# Design review: an antibody Fv against ribosomal protein eS6

This site on small ribosomal subunit protein eS6, from Candidatus Bathyarchaeota, posed a mixed chemical problem. Its strands, loops and short helical stretch placed basic side chains and exposed backbone beside small hydrophobic groups, so a binder had to cover nonpolar surface while leaving polar atoms with partners. All structures and binding changes here came from a computational model, not from measurement.

Target sequence: MPVLIISDPENGTSRKVEIDDQRLRSLVGTRIGSTIDGAVAEMQGYKLKLTGGTDKDGIPMRPDVHGSVKTSVVLSGGVGYKPKNKGEKKRKMVRGNTVNTDTTYLNFTIVDKPKGRKKEEQEPEPEPEPEIDEEEVEEQE

Starting Fv: VH: QVQLVQSGAEVKKPGASVKVSCKASGYTFTDNYLNWVRQAPGQGLEWMGEIFLENGSTYYDEKFQGRVTMTRDTSISTAYMELSRLRSDDTAVYYCARGDDYSGQSLLYWGQGTTVTVSS VL: DIQMTQSPSFLSASVGDRVTITCRASQSIELVLAWYQQKPEKAPKRLIYKADILDSGVPSRFSGSGSGTEFTLTISSLQPEDFATYYCQQYLNFPATFGQGTKLEIK

A model of the two together, with the target as the first chain:
Amino acid sequence: MPVLIISDPENGTSRKVEIDDQRLRSLVGTRIGSTIDGAVAEMQGYKLKLTGGTDKDGIPMRPDVHGSVKTSVVLSGGVGYKPKNKGEKKRKMVRGNTVNTDTTYLNFTIVDKPKGRKKEEQEPEPEPEPEIDEEEVEEQE
Amino acid sequence: QVQLVQSGAEVKKPGASVKVSCKASGYTFTDNYLNWVRQAPGQGLEWMGEIFLENGSTYYDEKFQGRVTMTRDTSISTAYMELSRLRSDDTAVYYCARGDDYSGQSLLYWGQGTTVTVSS
Amino acid sequence: DIQMTQSPSFLSASVGDRVTITCRASQSIELVLAWYQQKPEKAPKRLIYKADILDSGVPSRFSGSGSGTEFTLTISSLQPEDFATYYCQQYLNFPATFGQGTKLEIK
């Protein structure tokens, strides 16, 4: 089951959106760093930036590896490898920076929200806490 | 919305370099990749490479590696493609092109093309 | 590199004909394929992306199909303005290669 993890940097929250294979197909060809329309996550009017992901085998996507397939690269650090010793390098399996049908876990960050309506788009998957909602209403800008 | 306007035609001798510019108008210069594609007379389209406009990261087709440099200047919303050590078979129309939010990285917006002629 | 091979390279047809152009990838590109139309001395115009999604403003007589390694562009009833050269492009992997083109001429 493909999953989108969508982070909201304004309020420090994230949400998990399960999508079907047809919606994943609408994302194929997206590269890390690109911005997409949020309609795929039923977040019409939002803009989402692809920041990373993981394939069905747990292999992470790297922004500096081009393409969509798994490949073996020599790493000095970063996504997929934390060296135990300074200067140590290791050959690791990574996924390229482009979404395909095997990249079933995708990380997005919200970079733009719909204008003219605020404060009521919060519908988190965790159990709601009414006191938090009242504070948002009181805050209004 | 997005328009891509390229610099004018160039005539060069073998061994020279050419730098083609591509100026974007519209609001979203830095949020996508820009591609360069060329077409020799009577020939098909040939993908040359791309640049991510936010950070300047590039990927070049191996055929052009070592001769092509793609850059951008975000302050004037302009990208550049420079091809060095020109040969007669580099005579072509050079296009810049980019995608949109819906299509992945297929190429919806195209510049008008810049003709580069390399002749001795 | 993924090689894209179009067939046929040249096609002669009459107004009203149904035409089919095929594109074969040397390895799977899933559905990450676009079709472009190019008229003389003009930039290419994208017709279809993700194998079968028509761009806004493209006539419904154009359709795309396929996945994996074989893809088809179909024009159901050819019009005078459809005489052009057609290219496929894969954009799943780098380099994002084009097919060699299919020139569609009026019979």

Numbering is sequential along each chain, and binder residues are marked VH or VL. In the starting model, VH Tyr33, VH Glu50, VH Gln105 and VL Phe94 surrounded target Arg31, while VH Glu54 and VH Asp101 formed salt bridges with target Lys49 and Lys47, respectively.

## Round 1: VL Leu31Phe

VL Leu31, in CDR-L1, rested against target Arg25. Against the starting design, Leu31Phe was predicted to bind about equally well. The ring also reached target Val28 and Thr101, but the wider contact brought no clear benefit, and leucine stayed.

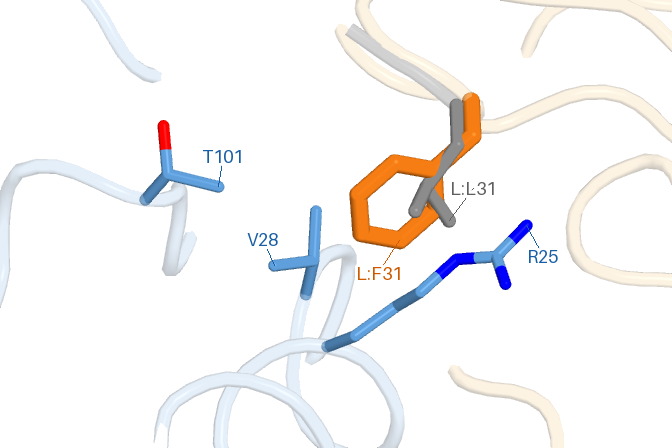
VL Leu31Phe, with the old side chain in gray, the new one in orange, and target Arg25, Val28 and Thr101 in blue. In every panel, a dashed line is a polar contact in that particular model; some don't hold up in repeat predictions, and the text doesn't count them.

## Round 2: VL Phe94Pro

VL Phe94, in CDR-L3, lay against target Arg31, His66 and Gly67. With Phe94Pro applied, predicted binding was maintained. Proline touched only target His66, suggesting that the other ring contacts were dispensable or compensated. The mutation was not kept.

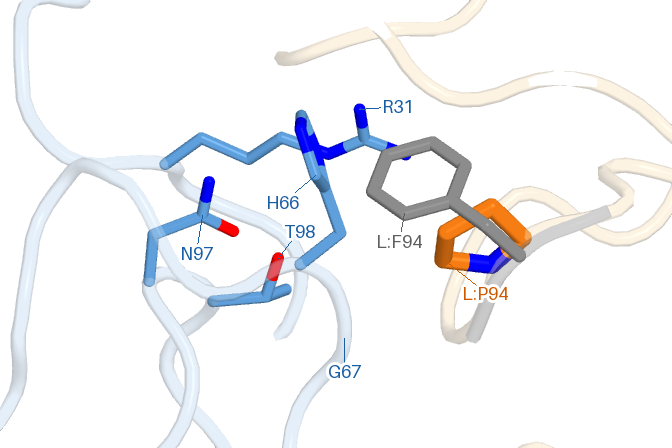
VL Phe94Pro with target Arg31, His66 and Gly67.

## Round 3: VH Gln105Lys/VL Glu30Val

VH Gln105, in CDR-H3, touched target Arg31 and hydrogen-bonded to Ser34, while VL Glu30, in CDR-L1, hydrogen-bonded to target Asn100 and Thr101. Together the mutations yielded a looser predicted binder and were dropped. Neither new side chain could be placed reliably. Lost hydrogen bonds or a positive charge near target Arg31 may have hurt, but neither mutation was tested alone.

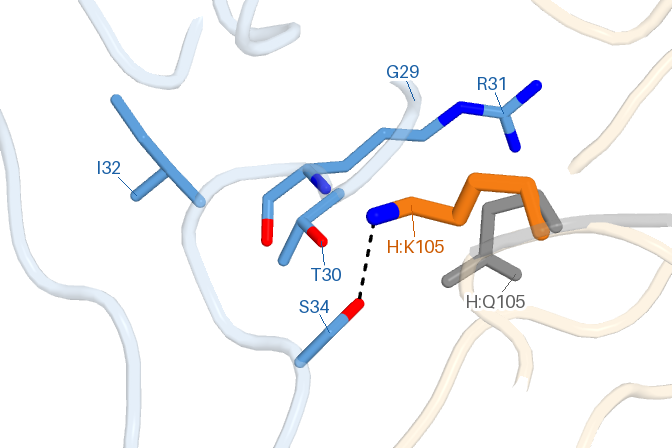
VH Gln105Lys with target Thr30, Arg31 and Ser34.

## Round 4: VH Phe52Leu

VH Phe52, in CDR-H2, covered target Gly33. The computed effect of Phe52Leu was favorable for binding, and it entered the best design so far. Leucine kept that contact, while VH Asp31 gained packing against target Thr35 and a salt bridge to Lys47. The smaller side chain may have let the neighboring CDR-H1 settle closer to the target strands.

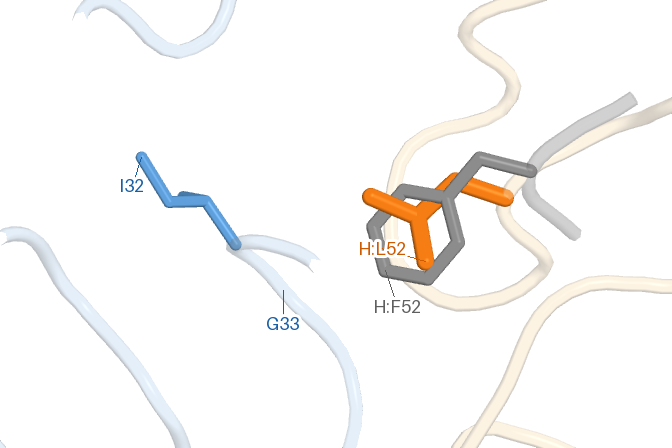
VH Phe52Leu with target Ile32 and Gly33.

## Round 5: VH Gly104Asn

VH Gly104, in CDR-H3, only grazed target Gly29. Gly104Asn severely impaired predicted binding and was discarded. The model gave no dependable geometry for asparagine. The loop may have needed glycine's small size or its backbone freedom.

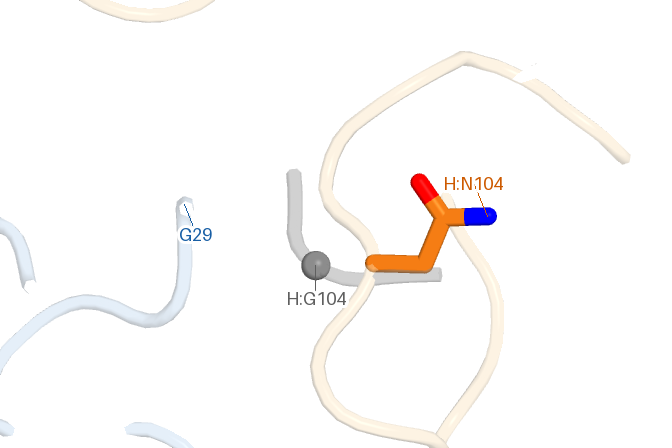
VH Gly104Asn with target Gly29.

## Round 6: VH Tyr33Glu

VH Tyr33, in CDR-H1, leaned on target Arg31 and hydrogen-bonded to the Ile32 backbone. As a result of Tyr33Glu, much predicted affinity was lost, so tyrosine stayed. The glutamate's position was uncertain. Although a carboxylate can pair with arginine, it probably could not replace the ring's surface and the hydroxyl's backbone bond.

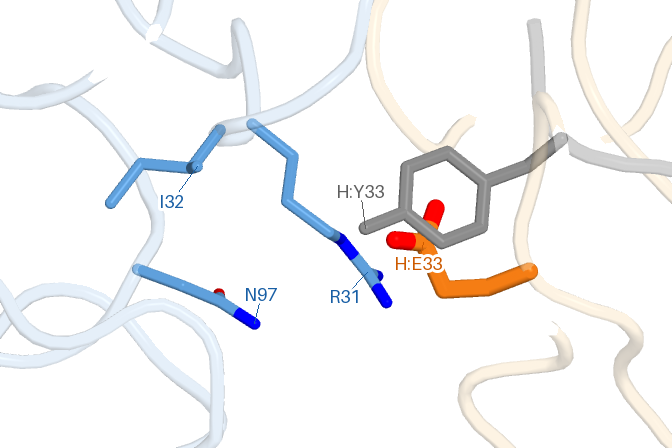
VH Tyr33Glu with target Arg31, Ile32 and Asn97.

## Round 7: VH Asp31Tyr

VH Asp31, in CDR-H1, held target Thr35 through packing and backbone hydrogen bonds, and formed a salt bridge with Lys47. Compared with the best design so far, Asp31Tyr was predicted to bind far more strongly, and it was carried forward. Tyrosine preserved the backbone bonds and lay across target Thr35, Lys47 and Val111. Covering the valine and the lysine's hydrocarbon stem was apparently worth more than an exposed charge pair.

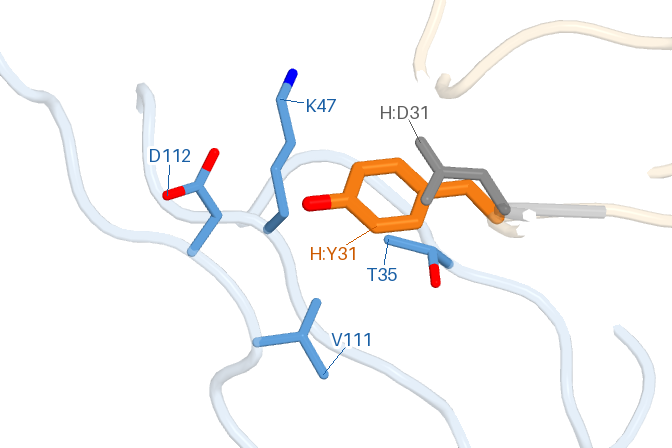
VH Asp31Tyr with target Thr35, Lys47 and Val111.

## Round 8: VL Leu31Phe/Tyr91Ile

VL Leu31 touched target Arg25, while VL Tyr91, in CDR-L3, had no persistent target contact. With both mutations applied, modelled binding was enhanced, and both were kept. The phenylalanine met target Arg25 and Val28, and the isoleucine made no lasting contact. VL Asn93 gained a hydrogen bond to target Ser68, while VL Glu30, Val32 and Lys50 lost some contacts. Leu31Phe alone had been neutral in an earlier background, so an indirect effect of Tyr91Ile was plausible, but unproven.

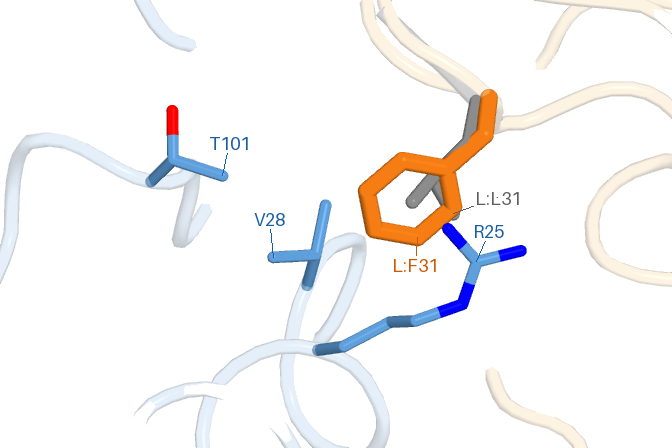
VL Leu31Phe with target Arg25, Val28 and Thr101.

## Round 9: VH Tyr33Glu/VL Leu92Tyr

VH Tyr33 still engaged target Arg31 and Ile32, and VL Leu92, in CDR-L3, sat against target Ser68. The pair of mutations yielded a far looser predicted binder and was dropped. In a shifted pose, glutamate contacted target Arg31 and Ser34, and the new tyrosine contacted Ser68 and Val69. The bond to target Ile32 disappeared, as did VH Asp101's contacts with target Ile36 and Lys47. Given round 6, Tyr33Glu was the likelier cause.

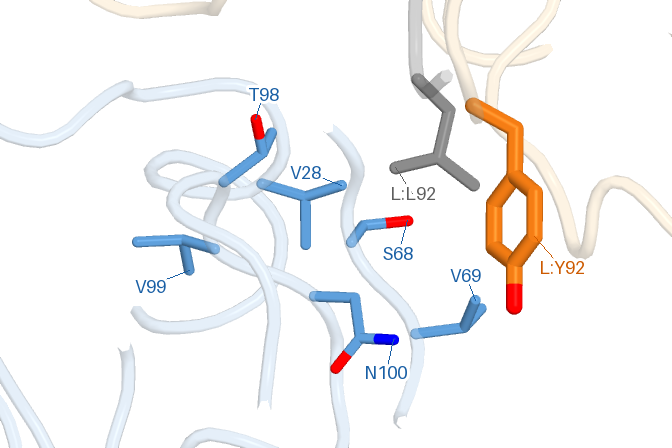
VL Leu92Tyr with target Ser68, Val69 and nearby residues.

## Round 10: VH Asp100Asn

VH Asp100, in CDR-H3, had no regular partner on the target. The computed effect of Asp100Asn was neutral, and it was not kept. Asparagine also found no partner, although VH Asn32 gained a bond to the target Thr35 backbone. The charge here seemed to matter little.

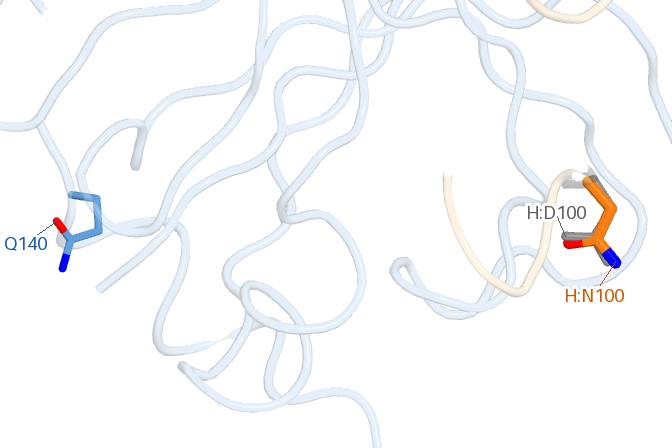
VH Asp100Asn with target Gln140.

## Round 11: VL Lys50Gln

VL Lys50, in CDR-L2, hydrogen-bonded to the backbone of target Ser26. Lys50Gln scarcely moved predicted binding, so lysine stayed. Glutamine bonded instead to target Arg25 and Val28, probably an even exchange of polar contacts.

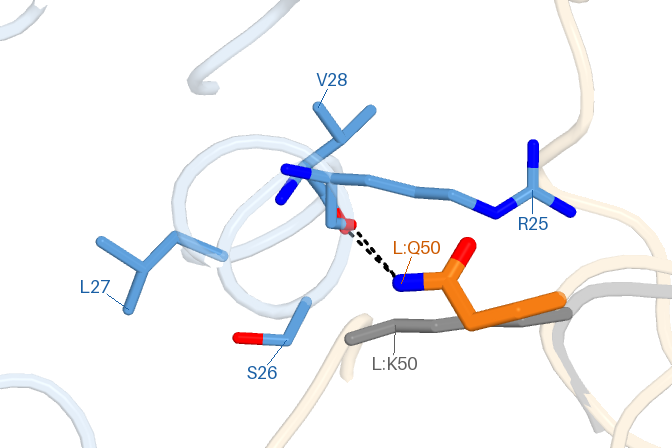
VL Lys50Gln with target Arg25, Ser26, Leu27 and Val28.

## Round 12: VL Phe31Trp

VL Phe31 lay against target Arg25 and Val28. With Phe31Trp, predicted affinity was neither gained nor lost, and phenylalanine remained. The indole added a bond to the target Arg25 backbone and reached Thr101, but VL Glu30 lost its hold on target Asn100, perhaps cancelling the benefit.

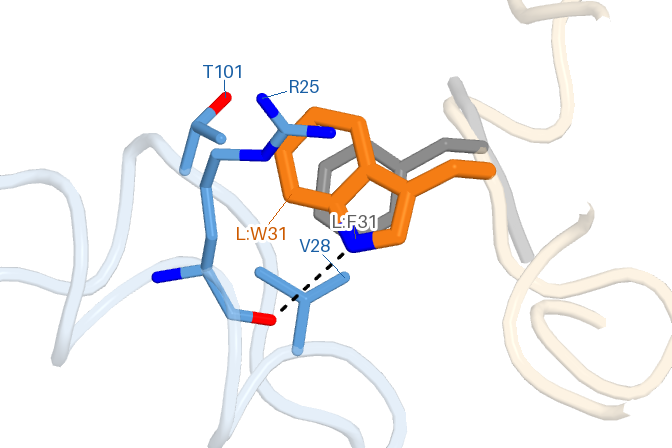
VL Phe31Trp with target Arg25, Val28 and Thr101.

## Round 13: VL Lys50Asp

This mutation reversed the charge of VL Lys50, the partner of the target Ser26 backbone. Against the best design so far, Lys50Asp was predicted to be equivalent and was not adopted. Aspartate bonded to target Arg25 through its own backbone. Similar results for lysine, glutamine and aspartate suggested little charge preference here.

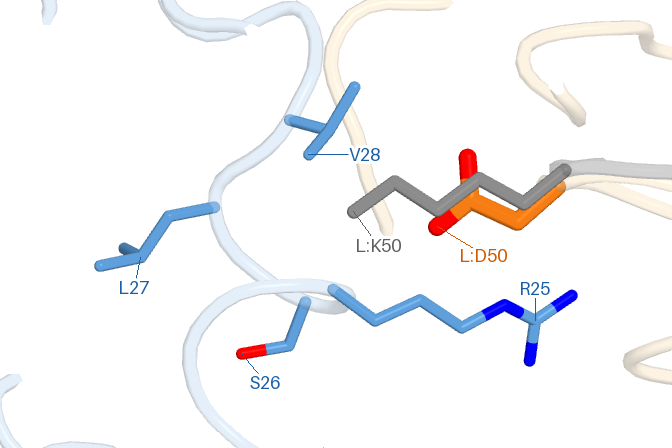
VL Lys50Asp with target Arg25, Ser26, Leu27 and Val28.

## Round 14: VH Tyr31His

VH Tyr31 covered target Thr35, Lys47 and Val111. With Tyr31His applied, binding was expected to be maintained, and tyrosine stayed. The pose shifted, and histidine kept the contacts with target Thr35 and Lys47 while trading Val111 for a hydrogen bond to Asp112. Either ring appeared to suit this patch.

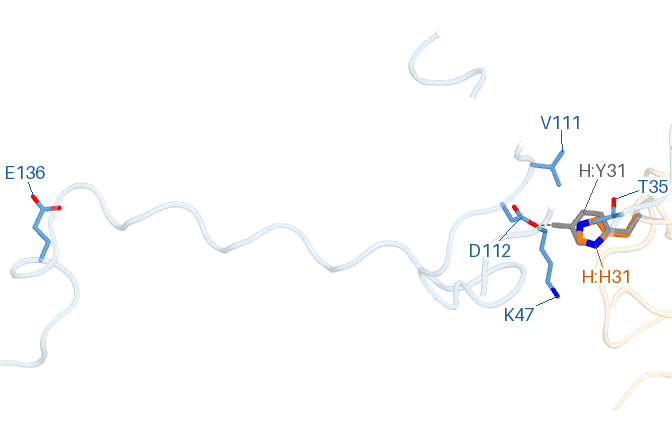
VH Tyr31His with target Thr35, Lys47, Val111 and Asp112.

## Round 15: VH Tyr109Pro

VH Tyr109, at the base of CDR-H3, made no sustained target contact. Tyr109Pro yielded a looser predicted binder and was discarded. Proline made none either, but VH Gln105 lost its bond to target Ser34, among other changes. Proline's constrained backbone may have distorted the loop.

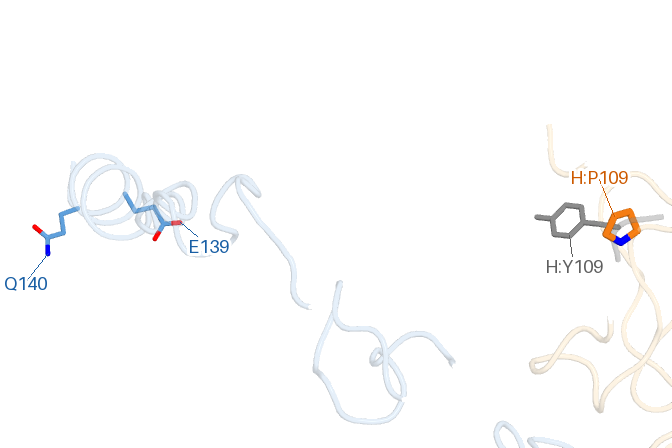
VH Tyr109Pro with target Glu139 and Gln140.

## Round 16: VH Asn32Tyr

VH Asn32, in CDR-H1, hydrogen-bonded to target Ser34. The computed effect of Asn32Tyr was favorable, and it was kept. Tyrosine only brushed target Thr35, which did not explain the gain. Nearby, VH Tyr33 reached target Ser34, VH Tyr102 reached target Ser26, and VH Asp101 traded its salt bridge with target Lys47 for a bond to the Asp37 backbone. Some hydrogen bonds were also lost, but the loops may have fitted better overall.

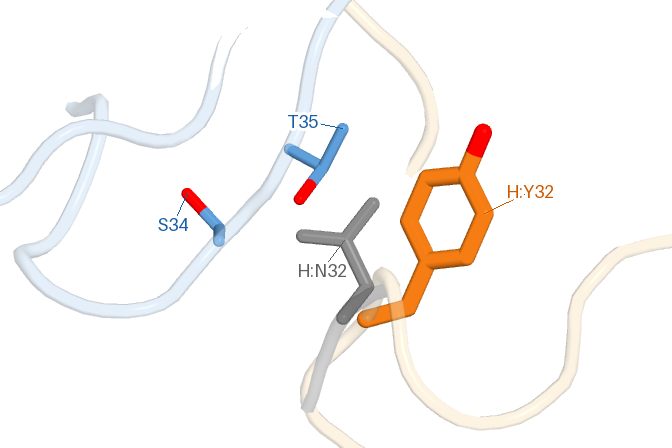
VH Asn32Tyr with target Ser34 and Thr35.

## The resulting design and what the target favored

The best design overall carried VH Asp31Tyr/Asn32Tyr/Phe52Leu and VL Leu31Phe/Tyr91Ile. It was predicted to bind far more strongly than the start, with a confidently modelled interface.

Final Fv: VH: QVQLVQSGAEVKKPGASVKVSCKASGYTFTYYYLNWVRQAPGQGLEWMGEILLENGSTYYDEKFQGRVTMTRDTSISTAYMELSRLRSDDTAVYYCARGDDYSGQSLLYWGQGTTVTVSS VL: DIQMTQSPSFLSASVGDRVTITCRASQSIEFVLAWYQQKPEKAPKRLIYKADILDSGVPSRFSGSGSGTEFTLTISSLQPEDFATYYCQQILNFPATFGQGTKLEIK

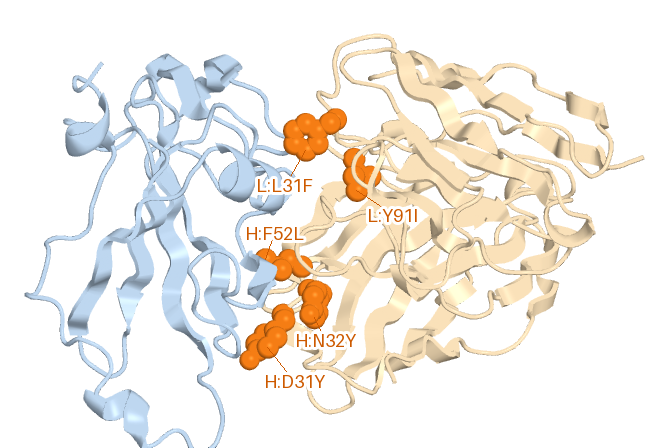
The whole final complex, with the target in pale blue, the binder in pale orange and the side chains that differ from the start as orange spheres.

The predictions favored a binder built around the target stretch from Arg31 to Thr35. That meant tyrosine at VH 33, a tyrosine or histidine ring at VH 31, tyrosine over asparagine at VH 32, and leucine over phenylalanine at VH 52. The salt bridges from VH Glu50 and Glu54 to target Arg31 and Lys49 persisted, and VH Tyr102 covered a hydrophobic patch including target Leu27, Ile36 and Val40, although these binder positions were never varied.

On VL, the predictions favored Phe31 together with Ile91, and tolerated tryptophan at 31, proline at 94 and either charge at 50. They argued against glutamate at VH 33, asparagine in place of VH Gly104, proline at VH 109, and combining VH Gln105Lys with VL Glu30Val.